Scientist: Our minibinder covers a patch of helix, strand and loop on a SUI1 domain-containing protein from seed plants.

The target is: MSELDDQIPTAFDPFADANADDSGAGSKEYVHIRVQQRNGRKSLTTVQGLKKEFSYNKILKDVKKEFCCNGTVVQDPELGQVIQLQGDQRKNVSTFLVQAGIVKKDHIKIHGF

The starting binder is: PSRLEILARRLVALLERALADEPDYQLLITSREALEKARRGDPSARDTVEKLRRGLANFFDANGYPDESEATREARIEGDRLISEMEREVQ

A model of the two together, with the target as the first chain:
Amino acid sequence: MSELDDQIPTAFDPFADANADDSGAGSKEYVHIRVQQRNGRKSLTTVQGLKKEFSYNKILKDVKKEFCCNGTVVQDPELGQVIQLQGDQRKNVSTFLVQAGIVKKDHIKIHGF
Amino acid sequence: PSRLEILARRLVALLERALADEPDYQLLITSREALEKARRGDPSARDTVEKLRRGLANFFDANGYPDESEATREARIEGDRLISEMEREVQ
């Protein structure tokens, strides 16, 4: 006997995302900024979820010049294009993306440590 | 040449040796930009020097790699000295 099958979605919740979609075709995609420490090496910052219409190579070039770091764009089978930056660039790249108008601040999620 | 130009030339030479296999590395590119700005007296050299401080920290890791070579350690020490002097010149 199991009670797992009685999970019923509740009524539509107008507080969830009703105010977030002002165009009728809005996206709930977040830009995720993560840092990971490689074994015995400096940290690596990744940026995923940028809209496909942006030129990732142009963004990467500008970020590298502004913060004097190395980086590359990689293709991930699950995540799509991901920008990789040398070092902990979480604050730098989040500020850059917002100031350039590429991502709204409340659509960025900064992960890791 | 100005003192800033002299320091920038030394930093470029240091980084050309340290990054001989990575000519596209942004730190090396930015160091050459600093030298060009110093040669022509461009006041934006201050901004470029600030970027160089960040780039040296990113590249050399202020805490060091556990297995960094003696040559890399020597370049890090000299690079830190040079950037500190350049920062004073653009104050």
């Amino acid at each position: 006997m199991s009670e797992l099958d009685d999970q019923i979605p509740t009524a539509f919740d107008p507080f969830a995302d009703a105010n977030a979609d002002d165009s009728g075709a809005g996206s709930k995609e977040y830009v995720h900024i993560r840092v990971q420490q490689r074994n015995g090496r400096k940290s690596l910052t990744t940026v995923q979820g940028l809209k496909k219409e942006f030129s990732y190579n142009k963004i990467l070039k500008d970020v590298k010049k502004e913060f004097c770091c190395n980086g590359t764009v990689v293709q991930d089978p699950e995540l799509g294009q991901v920008i990789q930056l040398q070092g902990d660039q979480r604050k730098n790249v989040s500020t850059f993306l917002v100031q350039a108008g590429i991502v709204k601040k409340d659509h960025i999620k900064i992960h890791g440590f | 040449p100005s003192r800033l130009e002299i320091l920038a030339r030394r930093l470029v030479a240091l980084l050309e040796r340290a990054l001989a296999d990575e000519p596209d590395y942004q730190l090396l590119i930015t160091s050459r930009e600093a030298l060009e700005k110093a040669r022509r007296g461009d006041p934006s050299a201050r901004d470029t020097v600030e970027k160089l401080r960040r780039g040296l920290a990113n590249f050399f890791d202020a805490n060091g790699y556990p297995d960094e070579s003696e040559a890399t350690r020597e370049a890090r020490i000299e690079g830190d000295r040079l950037i500190s002097e350049m920062e004073r010149e653009v104050q």

How are mutations judged?

Colleague: Structures and outcomes alike are computed, not measured. Each step mutates the template, the best binder so far, and is compared with it. Residues are the binder's unless we call them the target's.

Scientist: Y25 contacts target N70 and Q86, K51 and R54 engage target E66, and N58 grazes target C68. How do Y25T, K51Y, R54F and N58Q look for binding?

Colleague: Poor; predicted binding deteriorates. No reliable pose emerges, and the four effects can't be separated.

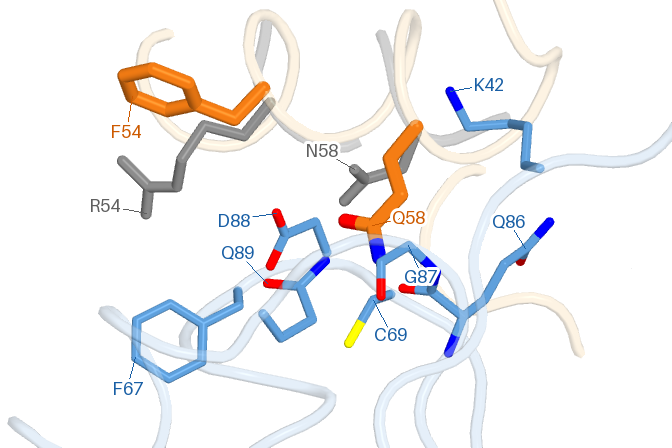
N58Q and R54F overlaid on the template's pose, with old side chains gray, new ones orange, and target residues, including F67 and Q86, blue. The close-ups each come from a single predicted structure, whose polar contacts are dashed; the text counts only contacts that most of the models share.

Scientist: T30 packs against target C68 and Y65 against target R41, while N58 and P66 make glancing contacts. Do T30Y, N58M, Y65D and P66Y leave binding unchanged?

Colleague: No, computed binding goes down. The pose is uncertain, so disrupted packing is only a guess.

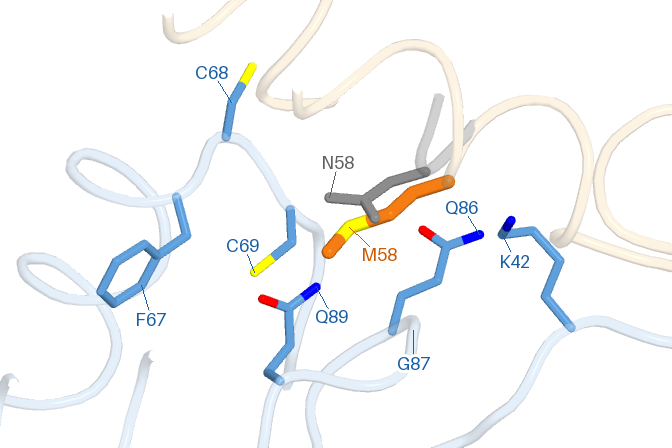
N58M overlaid on the template's pose near target C68 and Q86.

Scientist: R54, in helix 3, hydrogen-bonds to the backbone of target E66. What's the effect of R54Q on binding?

Colleague: Positive, as modelled, so this becomes the template. Q54 rests against target F67 and bonds to its backbone, while N58's backbone bonds to target Q86. The shorter, neutral side chain may seat the helix better.

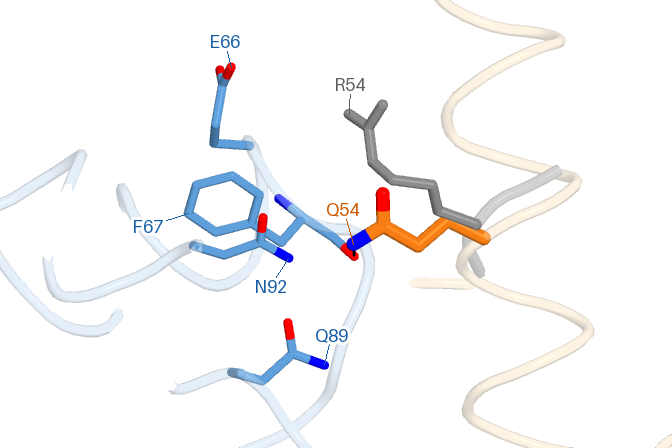
R54Q beside target E66 and F67.

Scientist: K51 forms a salt bridge with target E66, and Y65 brushes target R41. How do K51E and Y65D look?

Colleague: Very poor; predicted binding deteriorates sharply, with no dependable pose. E51 may repel target E66, though that mutation isn't isolated.

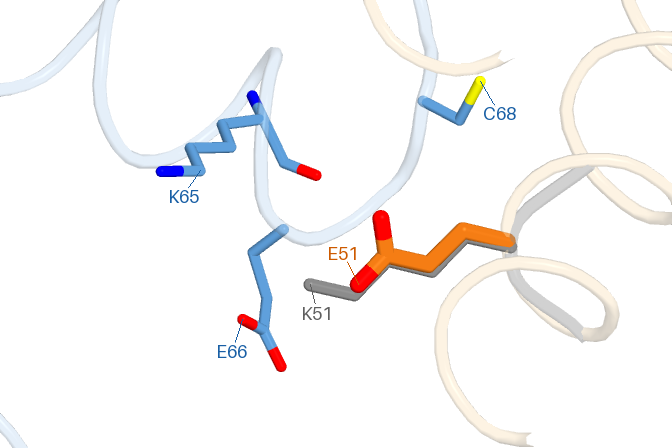
K51E overlaid on the template's pose near target K65 and E66.

Scientist: E33 in helix 2 grazes target K65, and F59 in helix 3 grazes target Q86. Do E33S and F59S leave binding unchanged?

Colleague: No, modelled binding plunges and the placement is uncertain. Such light contacts don't explain the loss.

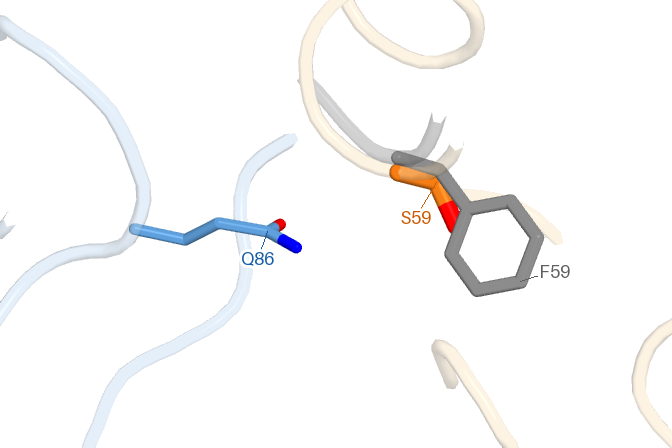
F59S overlaid on the template's pose near target Q86.

Scientist: Q54 holds target F67, F59 skims target Q86, and D61 and I77 lack steady contacts. What's the effect of Q54M, F59Y, D61G and I77R?

Colleague: Strongly negative in the prediction, without a trustworthy pose. Arginine in helix 4 might disturb the binder's own fold, but no single mutation can be blamed.

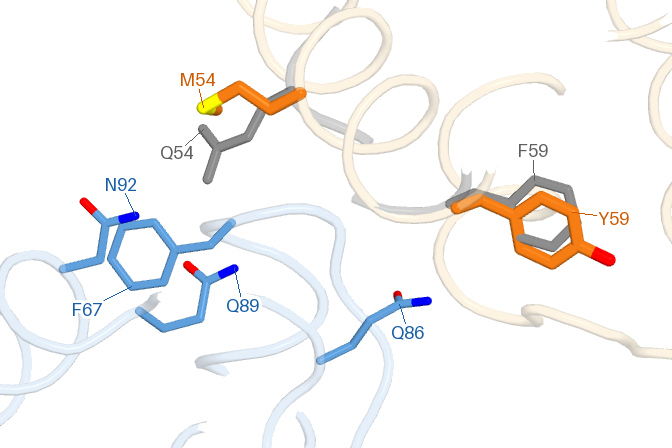
Q54M and F59Y overlaid on the template's pose near target F67 and Q86.

Scientist: With Q54 still against target F67, how does Q54Y alone look?

Colleague: Very poor; computed binding falls steeply, and no pose is convincing. A rigid, bulky ring probably doesn't fit where flexible side chains do.

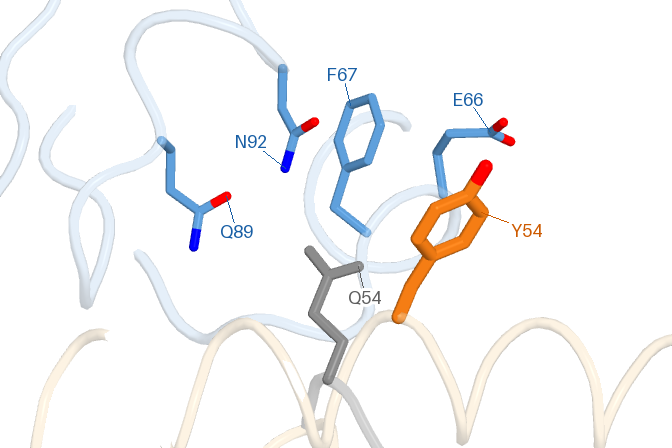
Q54Y near target F67, Q89 and N92.

Scientist: Q26 in helix 2 lies against target K64, K65 and C68, and F59 skims target Q86. Do Q26W and F59D leave binding unchanged?

Colleague: No, predicted binding goes far down, leaving the pose unresolved. Tryptophan may crowd the target's helix, or aspartate may be costly to bury.

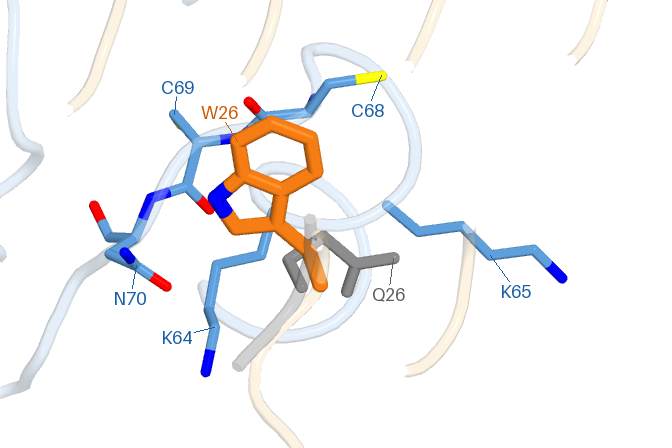
Q26W near target K64, K65 and C68.

Scientist: F59 has that light contact with target Q86, and T72 in helix 4 has no steady partner. What's the effect of F59Y and T72E?

Colleague: Positive, by prediction, and both join the template. Y59 grazes target N70 and Q86, while E72 makes no lasting contact. Elsewhere, N58 packs against target C69 and D67 forms a salt bridge with target R41, so the benefit may be indirect.

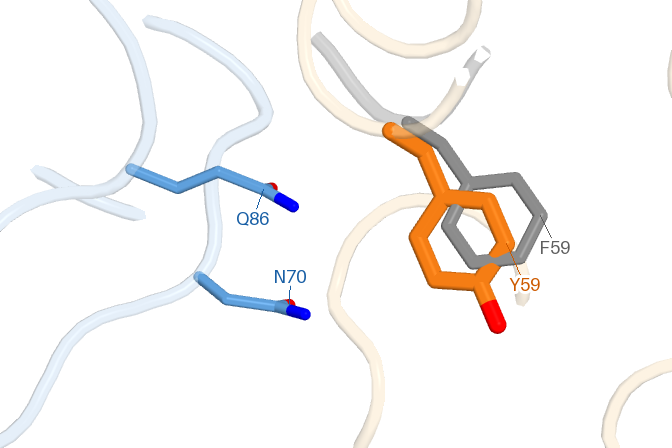
F59Y beside target N70 and Q86.

Scientist: In this template, loop residue Y65 rests on target R41. How does Y65R look?

Colleague: Unremarkable, with expected binding about the same, so the template stays. R65 has no steady contact, suggesting the tyrosine's packing is dispensable.

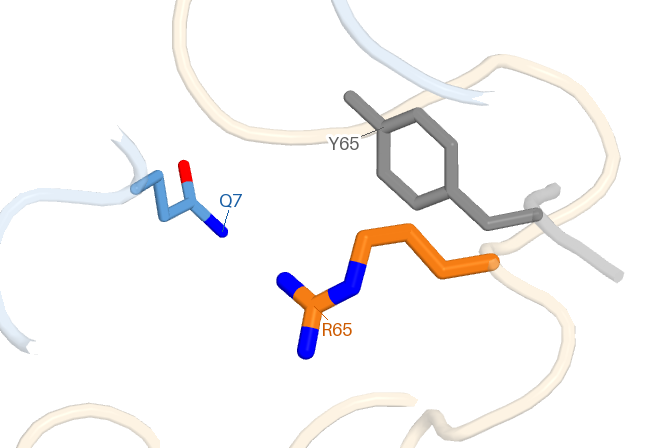
Y65R near target Q7, with the template overlaid on the new pose.

Scientist: D24, L27, Y59 and P66 lightly touch target K64, C68, Q86 and G40, respectively. Do D24E, L27V, Y59A and P66D leave binding unchanged?

Colleague: No, modelled binding goes down. V27 packs against target C68 and A59's backbone bonds to target K42. But K51 loses its packing and salt bridge with target E66, and Y65 leaves target R41, which may outweigh those gains.

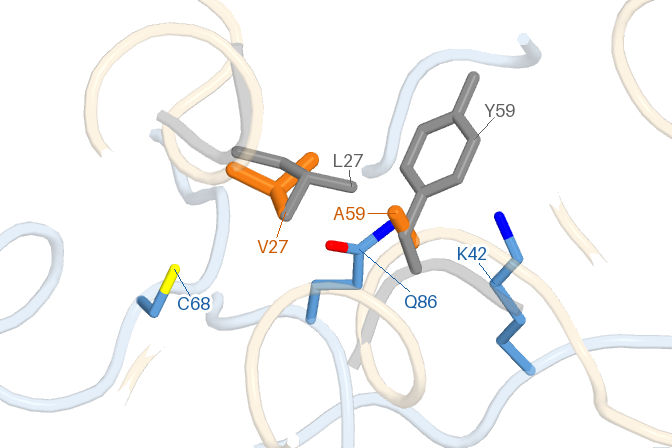
Y59A and L27V near target K42, C68 and Q86, with the template overlaid on the new pose.

Scientist: Loop residue Y25 leans on target N70, and D47 in helix 3 has no steady partner. What's the effect of Y25A and D47R?

Colleague: Positive, as computed, and both carry forward. A25 only brushes target N70. R47 takes over the salt bridge to target E66 from K51, which bonds to the backbone of target K65, and Q26 and N58 gain packing. Swapping a negative charge for a positive one near a glutamate plausibly helps, though neither mutation is isolated.

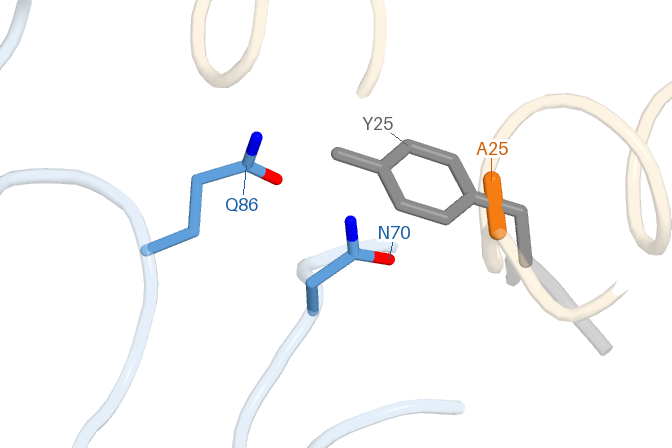
Y25A near target N70 and Q86.

Scientist: L27 meets target C68, R47 pairs with target E66, and F60 grazes target K42. N58 hydrogen-bonds to target Q89 and the backbone of target F67 and C68. How do L27E, R47K, N58S and F60Y look?

Colleague: Very poor; predicted binding deteriorates greatly, with no reliable pose. Among other possibilities, serine may be too short for asparagine's bonds.

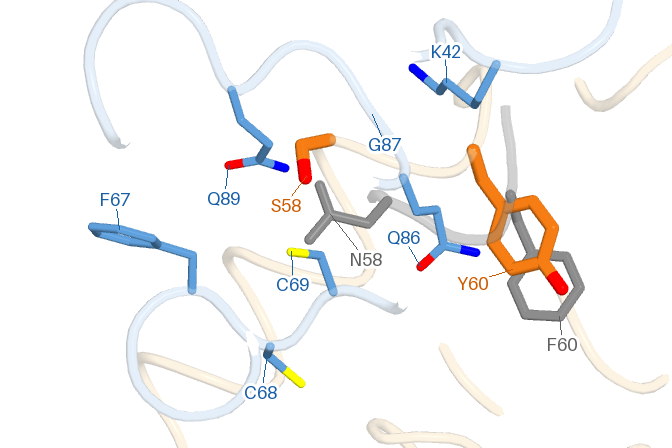
N58S and F60Y overlaid on the template's pose near target K42, F67 and Q89.

Scientist: Besides making those bonds, N58 packs against target C69 and Q86. Does N58K alone leave binding unchanged?

Colleague: No, computed binding drops sharply and the pose is doubtful. Asparagine's compact amide both donates and accepts hydrogen bonds, which probably suits this spot better than a long, charged donor.

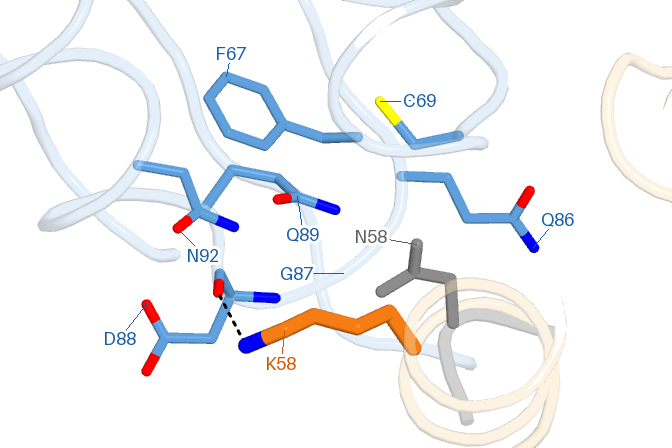
N58K near target F67, C69, Q86 and Q89.

Scientist: Loop residue E22 skims target N70, and G55 in helix 3 skims target C68. What's the effect of E22H and G55Y?

Colleague: Strongly negative, as modelled, with no settled placement. Glycine may allow a close approach that tyrosine blocks, though E22H could contribute.

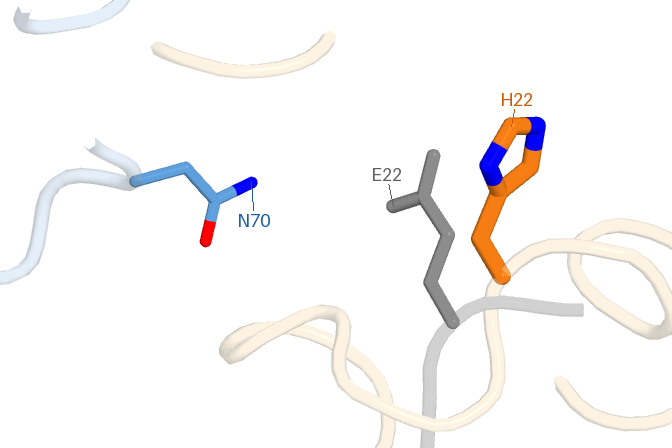
E22H near target N70.

Scientist: R47 pairs with target E66, and A57 in helix 3 brushes target K42. How do R47Q and A57L look?

Colleague: Very poor; expected binding falls a long way, without a credible pose. Glutamine can't form the salt bridge and leucine adds bulk, so either could matter.

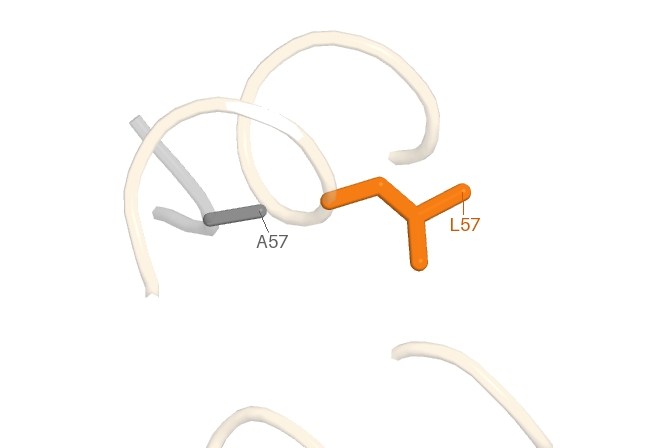
A57L, with no target residue close enough to draw.

Scientist: F60 grazes target K42, and loop residue D67 pairs with target R41. Do F60H and D67H leave binding unchanged?

Colleague: Yes, roughly unchanged in the prediction, so the template stays. Neither histidine holds a contact, and Y59 loses target N70 and Q86. A new hydrogen bond from D61 to target S43 may partly compensate.

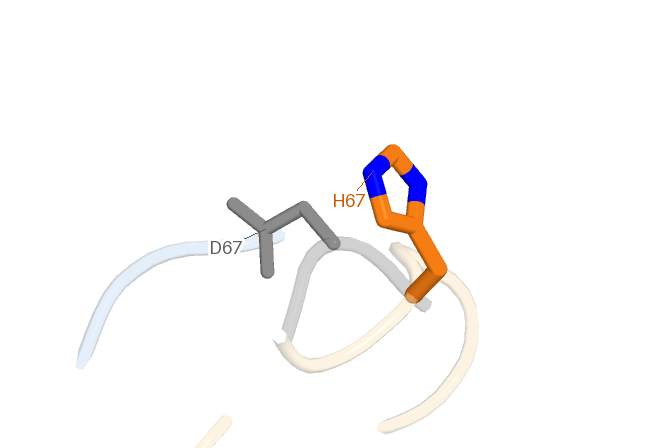
D67H with the template overlaid on the new pose and no target residue close enough to draw.

Scientist: Q54 now only brushes target F67, Y59 engages target N70 and Q86, D61 rests on target K42, and Y65 on target G40 and R41. What's the effect of Q54M, Y59Q, D61G and Y65G?

Colleague: Positive, by prediction, and all four are kept. M54 packs against target F67, and Q59 hydrogen-bonds to target N70 and Q86. The glycines hardly reach target R41, but F60's backbone bonds to it, E68 packs against it, and E72 pairs with target K42. Methionine may suit the aromatic ring, and glycines may let the loop resettle, but none earns sole credit.

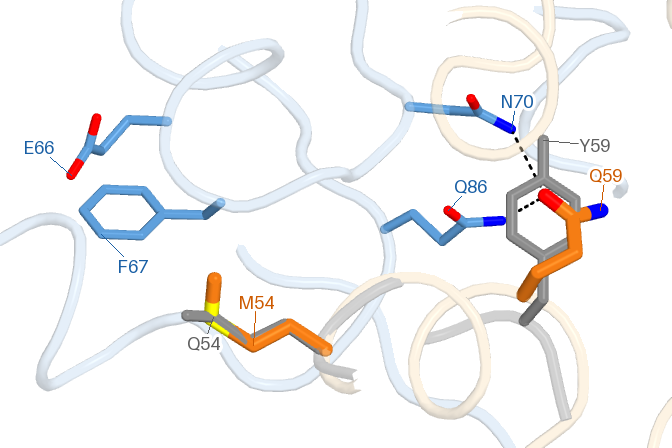
Y59Q and Q54M near target F67, N70 and Q86, with the previous template overlaid on the new pose.

Scientist: Which design ranks best overall?

Colleague: That one, with a confidently modelled interface and predicted binding far better than the start. It carries Y25A, D47R, R54M, F59Q, D61G, Y65G and T72E.

Its sequence is: PSRLEILARRLVALLERALADEPDAQLLITSREALEKARRGDPSARRTVEKLRMGLANQFGANGGPDESEAEREARIEGDRLISEMEREVQ

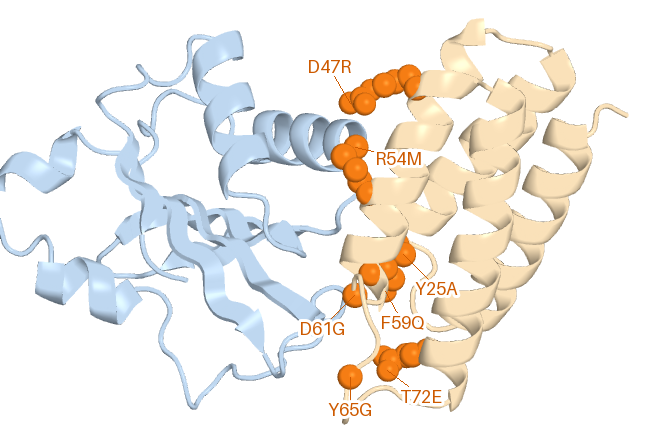
The whole final complex, with the target pale blue, the binder pale orange, and side chains that differ from the start as orange spheres.

Scientist: So what does this target want from a binder?

Colleague: The predictions favor an interface centred on N58, bonding to target Q89 and the backbone of target F67 and C68. Around it, they favor flexible, neutral glutamine or methionine at 54 against target F67, and a hydrogen-bonding side chain at 59 facing target N70 and Q86. Q26, L27 and T30 cover target C68. At the edges, positive R47 and K51 meet target E66, and negative D67 and E72 meet the target's R41 and K42 patch, although D67 appears replaceable.

The clearest things to avoid are tyrosine at 54 and lysine at 58. Less certainly, because they come alongside other mutations, the predictions disfavor bulk at 26, 55 or 57, short side chains at 59, and losing the positive charge at 47 or 51.